User: The target is a ribonuclease P protein component from Thermodesulfobacteriota: MNRQTLRPWERIRNSADFTRCFKAGKRKRLPGLTVVYAPNSRGYRRIGLSVGRRIGPAVKRNRVKRILREIFRRNKTIFPDGYDFVFVPREDFLEIKWEEHIRHLRDAFYSS
The starting binder is this nanobody: EVQLVESGGGLVQAGGSLRLSCVASGITDSFEFAAWYRQPPGNERDWVATIVNDRTYYADSVKGRFTVSRDNAKNTLYLQMNSLEPEDTATYYCWDIDVDIWGQGTLVTVSS

Predicted complex (target, then binder):
Amino acid sequence: MNRQTLRPWERIRNSADFTRCFKAGKRKRLPGLTVVYAPNSRGYRRIGLSVGRRIGPAVKRNRVKRILREIFRRNKTIFPDGYDFVFVPREDFLEIKWEEHIRHLRDAFYSS
Amino acid sequence: EVQLVESGGGLVQAGGSLRLSCVASGITDSFEFAAWYRQPPGNERDWVATIVNDRTYYADSVKGRFTVSRDNAKNTLYLQMNSLEPEDTATYYCWDIDVDIWGQGTLVTVSS
């Protein structure tokens, strides 16, 4: 029933995995959000977050992080298994409704 | 018209140092998600380093020798290259997430 969990192993935490994504990953520039993604050797999908100071104070940055984790957790089927996804939100991320973000992500990633 | 302009290249002896600069014309923001690439003569463009928000990432071949940084006040991205080796000979290109085009690059030649 609870297929929408986000386990600790589904999160990119170490610098080496971020480096791999930036070295070899492809990029999708979406409204308010850039996604860098690369194959991993794990057989499941993972999320990494890079939320910068241009977003605003820590409270605002934490809100953006929570929204991105919720989008990923609730919409896992959009994102291919076996890939790491690094989400890099831009200053206008919160000006876009999260349903719009989901639609943009679906258009970008949900295809054969 | 948005354009990336790299500068600071030249001929240098092995063991020497150079600092490359990249200025983005036609944009108003800093290099929050930016990278350096290089293209050795007759080879494909290789990733060198990335700066994403407040973190930096490096290719193994340059780690410890190269430092990427930015000066937000000057809208300038830098690559400090120390302990240069002949294998570092290449045309160096900067890249920015908001400017998805390549400039002419700046040539670095490291003589033995």
How does it sit?

Advisor: Every structure and binding verdict here is computed, not measured. Numbering runs sequentially along each chain, not by an antibody scheme.

The binder's F33, W47, T50, V52 and Y57 cover a patch formed by target helix residues F18, T19, F22 and K23 and strand residues V36 and V88. CDR2 also reaches the target's S50 to R53, while CDR3 meets its R27, R29 and T34. This design is our first template, the one each mutant is built on and compared with until a better one replaces it.

User: The binder's D54, in CDR2, lies against target R53 in a salt bridge. What does D54S do to binding?

Advisor: It is predicted to weaken it. No reliable pose emerges, perhaps because serine lacks both the charge and the reach to engage R53.

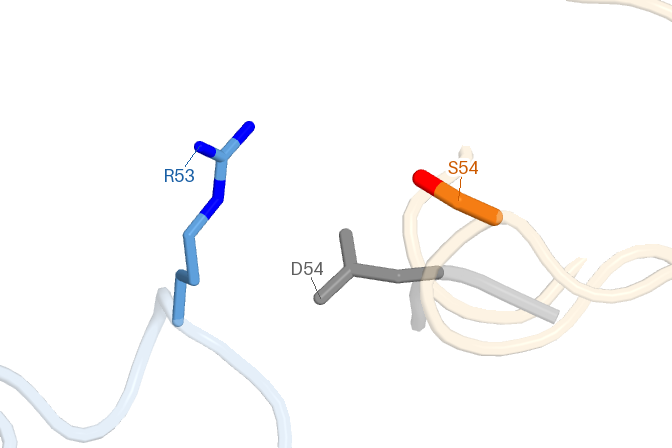
D54S beside target R53, with the old side chain gray, the new one orange and target residues blue. These views use one predicted model apiece and draw its polar contacts as dashes; the text counts only contacts that most of the models share.

User: The binder's N53 hydrogen-bonds to target S50, including its backbone, and rests on G52. Would N53I bind less well?

Advisor: Yes, by prediction. Its placement is uncertain, but isoleucine's side chain cannot make those hydrogen bonds.

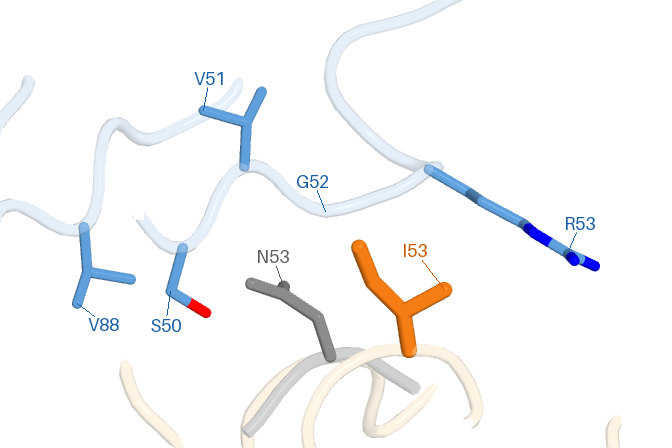
N53I with target S50, V51, G52, R53 and V88.

User: Binder D29, in CDR1, grazes target R54, and T50, in CDR2, rests on F22. Is the target held less tightly after D29Y with T50W?

Advisor: Yes, less tightly in the model, with no dependable pose. Tryptophan may crowd F22, though either mutation could be responsible.

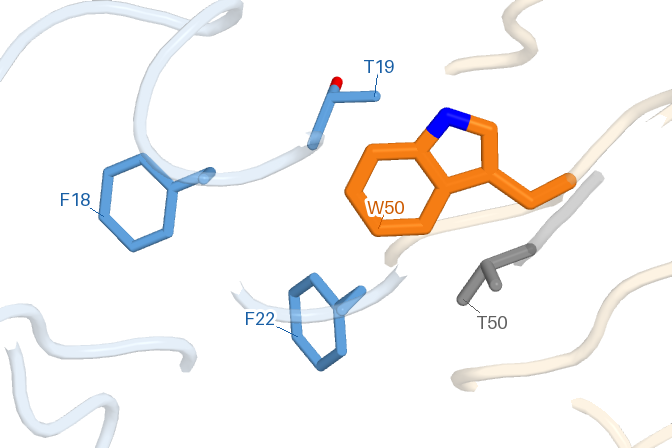
T50W with target F18, T19 and F22.

User: Back to the binder's D54 and its salt bridge with target R53. Is D54E a predicted improvement?

Advisor: Yes, a large one, and it becomes the template. E54 lies against target G52 and R53 and hydrogen-bonds to the R53 backbone, while binder F33 gains contact with T34. The salt bridge is no longer seen, so the likely benefit is a longer reach to the backbone, which serine also lacks.

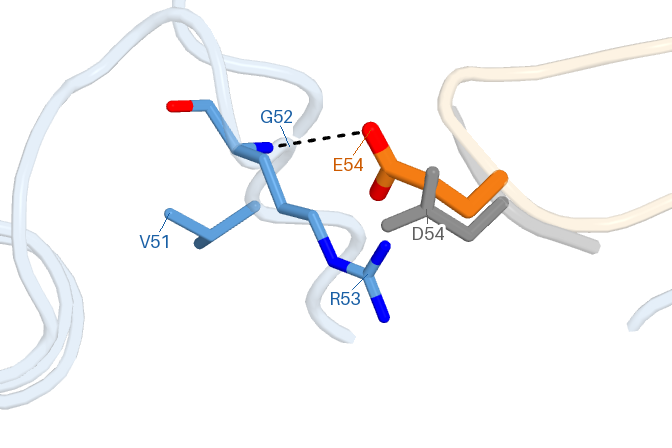
D54E with target V51, G52 and R53.

User: What affinity change is expected from N53A, at the binder residue bonded to target S50?

Advisor: A large predicted decrease. No trustworthy pose results. Alanine is too small to clash, which suggests that the missing hydrogen bonds are the problem.

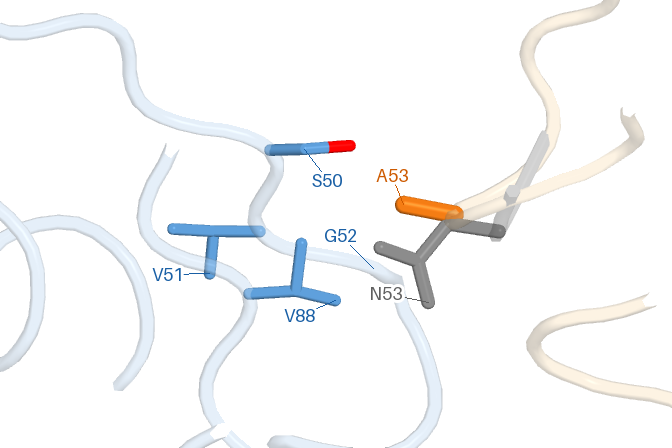
N53A with target S50, V51, G52 and V88.

User: In this template, CDR1's S30 hydrogen-bonds to target R54. How does S30W affect binding?

Advisor: Predicted binding becomes weaker. W30 finds no lasting contact with the target, so it seems to give up the bond and add bulk for nothing.

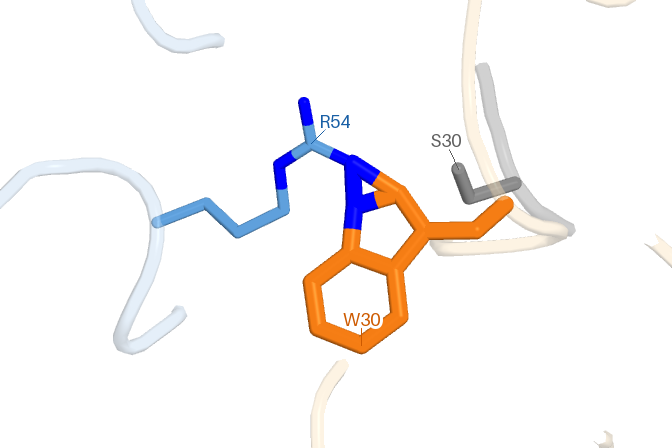
S30W with target R54.

User: Binder D29 now has no stable target contact, while CDR2's Y57 lies on F18, T19 and F22. Would D29S with Y57Q bind less well?

Advisor: Yes, far less well in the prediction, and without a reliable pose. Losing the ring over that patch is the likelier cause, but the mutations are not separated.

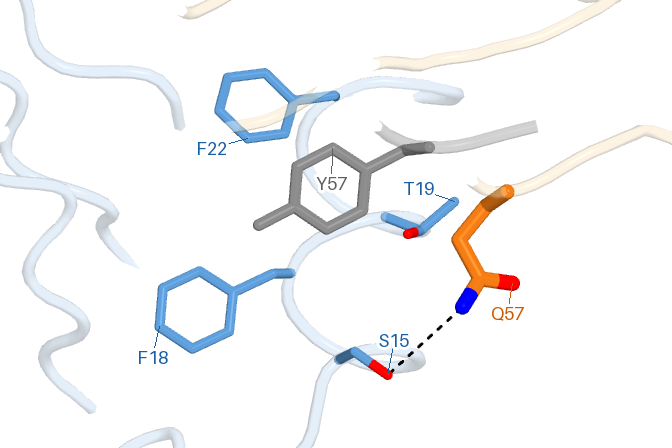
Y57Q with target S15, F18, T19 and F22.

User: Y57R replaces that same binder ring, and D98E lengthens the CDR3 residue salt-bridged to target R29. Does the pair loosen binding?

Advisor: Yes, the predicted loss is large, and the pose is unresolved. Arginine may suit neither the greasy patch nor so basic a target, although D98E could contribute.

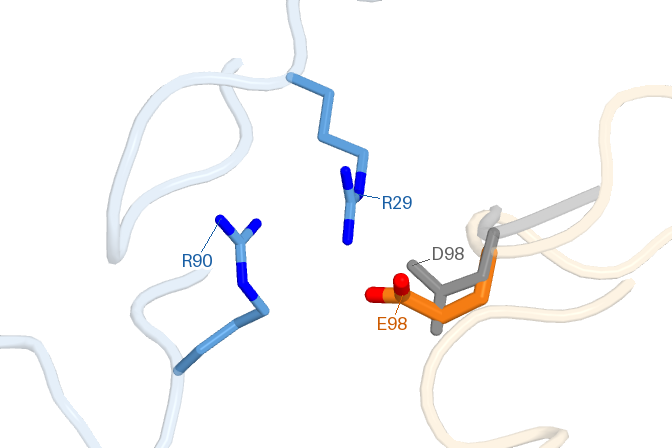
D98E with target R29 and R90, the mutant laid onto the template's pose.

User: Binder F33, in CDR1, touches target F22, T34, V36 and V88, and V52, in CDR2, touches F22 and V88. Is F33D with V52S a predicted improvement?

Advisor: No, a long step backward, with no convincing pose. Both put polar groups against a hydrophobic surface, which is probably costly, but their shares are unknown.

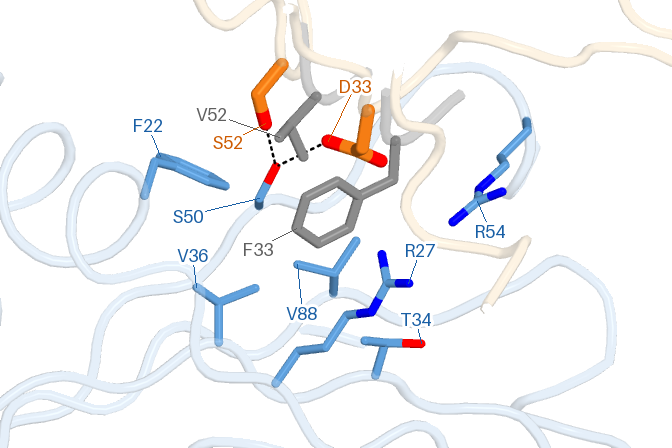
F33D and V52S with target F22, R27, T34, V36, S50, R54 and V88.

User: CDR1's E32 lies against target R54, now in a salt bridge, and binder N53 bonds to S50. What is the expected affinity change for E32Y with N53Q?

Advisor: None to speak of in the prediction, so the template stays. Y32 rests on target R90. Q53 touches G52 and V88 and hydrogen-bonds to the P89 backbone, and binder I97's backbone bonds to R29. The new contacts may offset the lost ones, with glutamine's amide finding another partner.

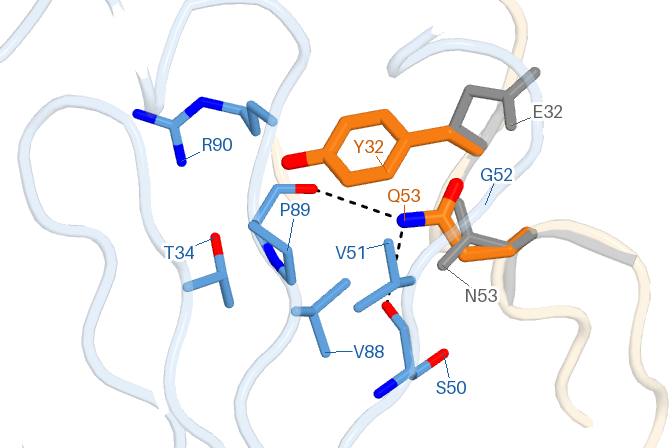
E32Y and N53Q with target T34, S50, V51, G52, V88, P89 and R90.

User: What does N53T alone do, given the binder asparagine's bonds to target S50?

Advisor: Predicted binding becomes much weaker, and no pose is dependable. Threonine can hydrogen-bond, but its short, branched side chain probably cannot reach as an amide does.

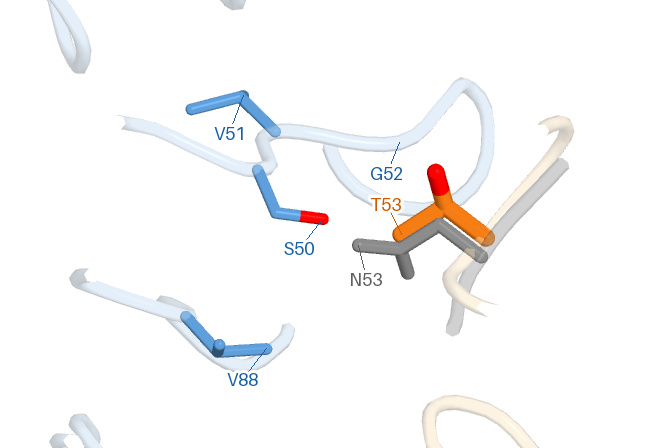
N53T with target S50, V51, G52 and V88.

User: Would S30F, replacing the binder serine bonded to target R54, bind less well?

Advisor: Yes, less well in the model. Like tryptophan, F30 makes no persistent target contact, suggesting that a ring has nothing to settle against here.

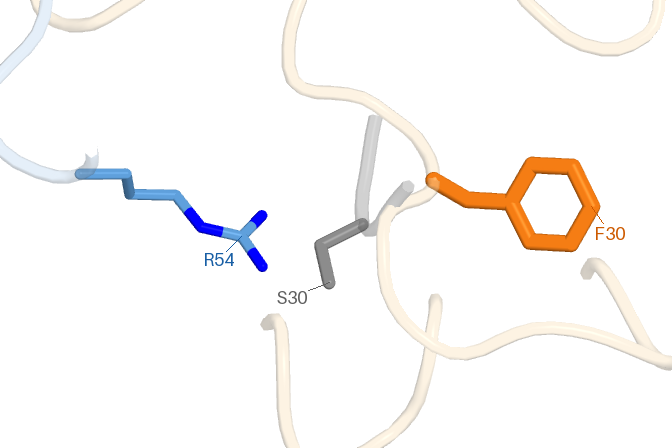
S30F with target R54.

User: Binder D29 has no regular partner on the target. Is the target bound less tightly after D29N?

Advisor: No, it is predicted to be bound more tightly, and this becomes the template. N29 has no regular partner either, though binder I97 gains contact with target R29. The contacts do not explain how the mutation helps.

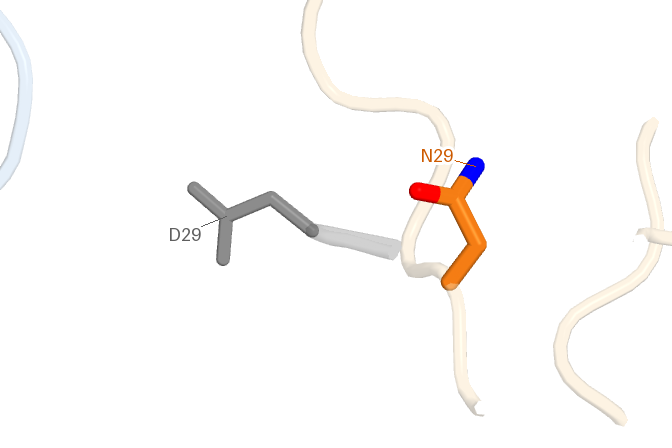
D29N, with the earlier binder laid onto the mutant's pose and no target residue near enough to draw.

User: Binder S30 still bonds to target R54, and N53 to S50. Is S30G with N53G a predicted improvement?

Advisor: No, a major step backward, with no credible pose. Losing N53's amide fits the earlier results, though glycine at either site might also make its loop floppier.

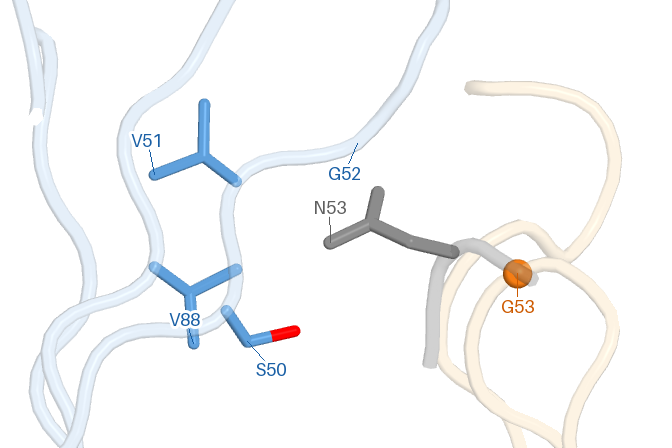
N53G with target S50, V51, G52 and V88.

User: S30A removes the binder hydroxyl bonded to target R54, and I97E changes a CDR3 residue lying on R27, R29 and T34. What affinity change is expected?

Advisor: A predicted increase, making this the template. E97 keeps contact with target R27 and T34, forms salt bridges with R27 and R29, and hydrogen-bonds to T34. Binder D100 also pairs with R27. A30 makes no stable contact, and the binder loses E32's salt bridge to R54, F33's contact with T34 and Y37's bond to R27.

An acid between arginines plausibly drives the gain, though neither mutation is tested alone. The bond from S30 appears dispensable here, so the aromatics at that position may have suffered from their bulk.

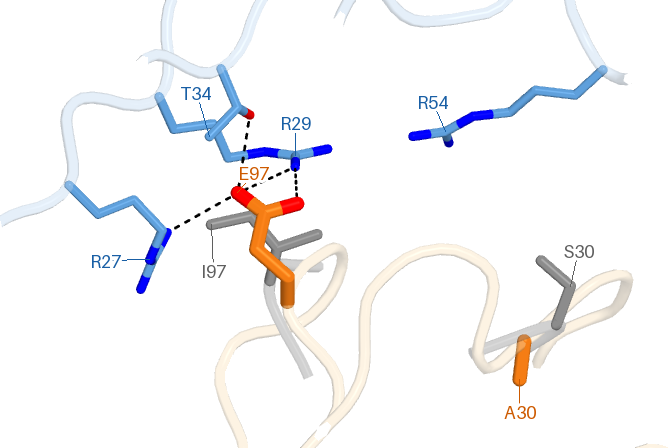
I97E and S30A with target R27, R29, T34 and R54.

User: Binder Y57 still covers target F18, T19 and F22. What does Y57I do to binding?

Advisor: Predicted binding becomes much weaker. I57 keeps T19 and F22 but misses F18. Nearby, binder F33 trades V88 for R27, W47 leaves T19, T50 leaves F22, and R55 touches F18 and bonds to S15. Hydrophobicity alone seems insufficient, and the broad ring may keep the whole patch seated.

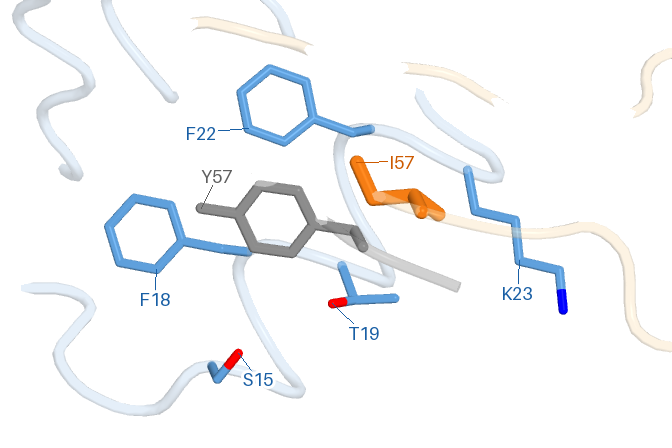
Y57I with target S15, F18, T19, F22 and K23.

User: Which design is best overall?

Advisor: The one carrying D29N, S30A, D54E and I97E, with a confidently modelled interface and predicted binding far better than the start: EVQLVESGGGLVQAGGSLRLSCVASGITNAFEFAAWYRQPPGNERDWVATIVNERTYYADSVKGRFTVSRDNAKNTLYLQMNSLEPEDTATYYCWDEDVDIWGQGTLVTVSS

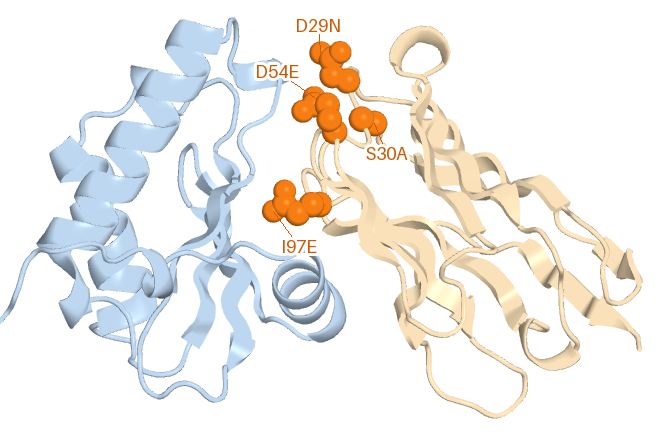
The final complex, target pale blue and binder pale orange, with side chains that differ from the start as orange spheres.

User: What does this target want from a binder?

Advisor: The predictions favor a hydrophobic center with polar and acidic edges. Binder F33, V52 and Y57, supported by W47 and T50, cover the surface around target F18, F22, V36 and V88, and tyrosine is the best residue tried at 57. In CDR2, they favor asparagine at 53 to bond with target S50, with glutamine tolerated alongside E32Y, and glutamate at 54 to reach the R53 backbone. In CDR3, the acids E97, D98 and D100 meet target R27 and R29. Acid is not preferred everywhere, since asparagine does better at binder position 29, off the interface.

They disfavor aromatics at binder position 30, serine at 54, and losing the amide at 53 or the ring at 57. Polar replacements for F33 and V52 also look best avoided, though that evidence comes only from changing both together.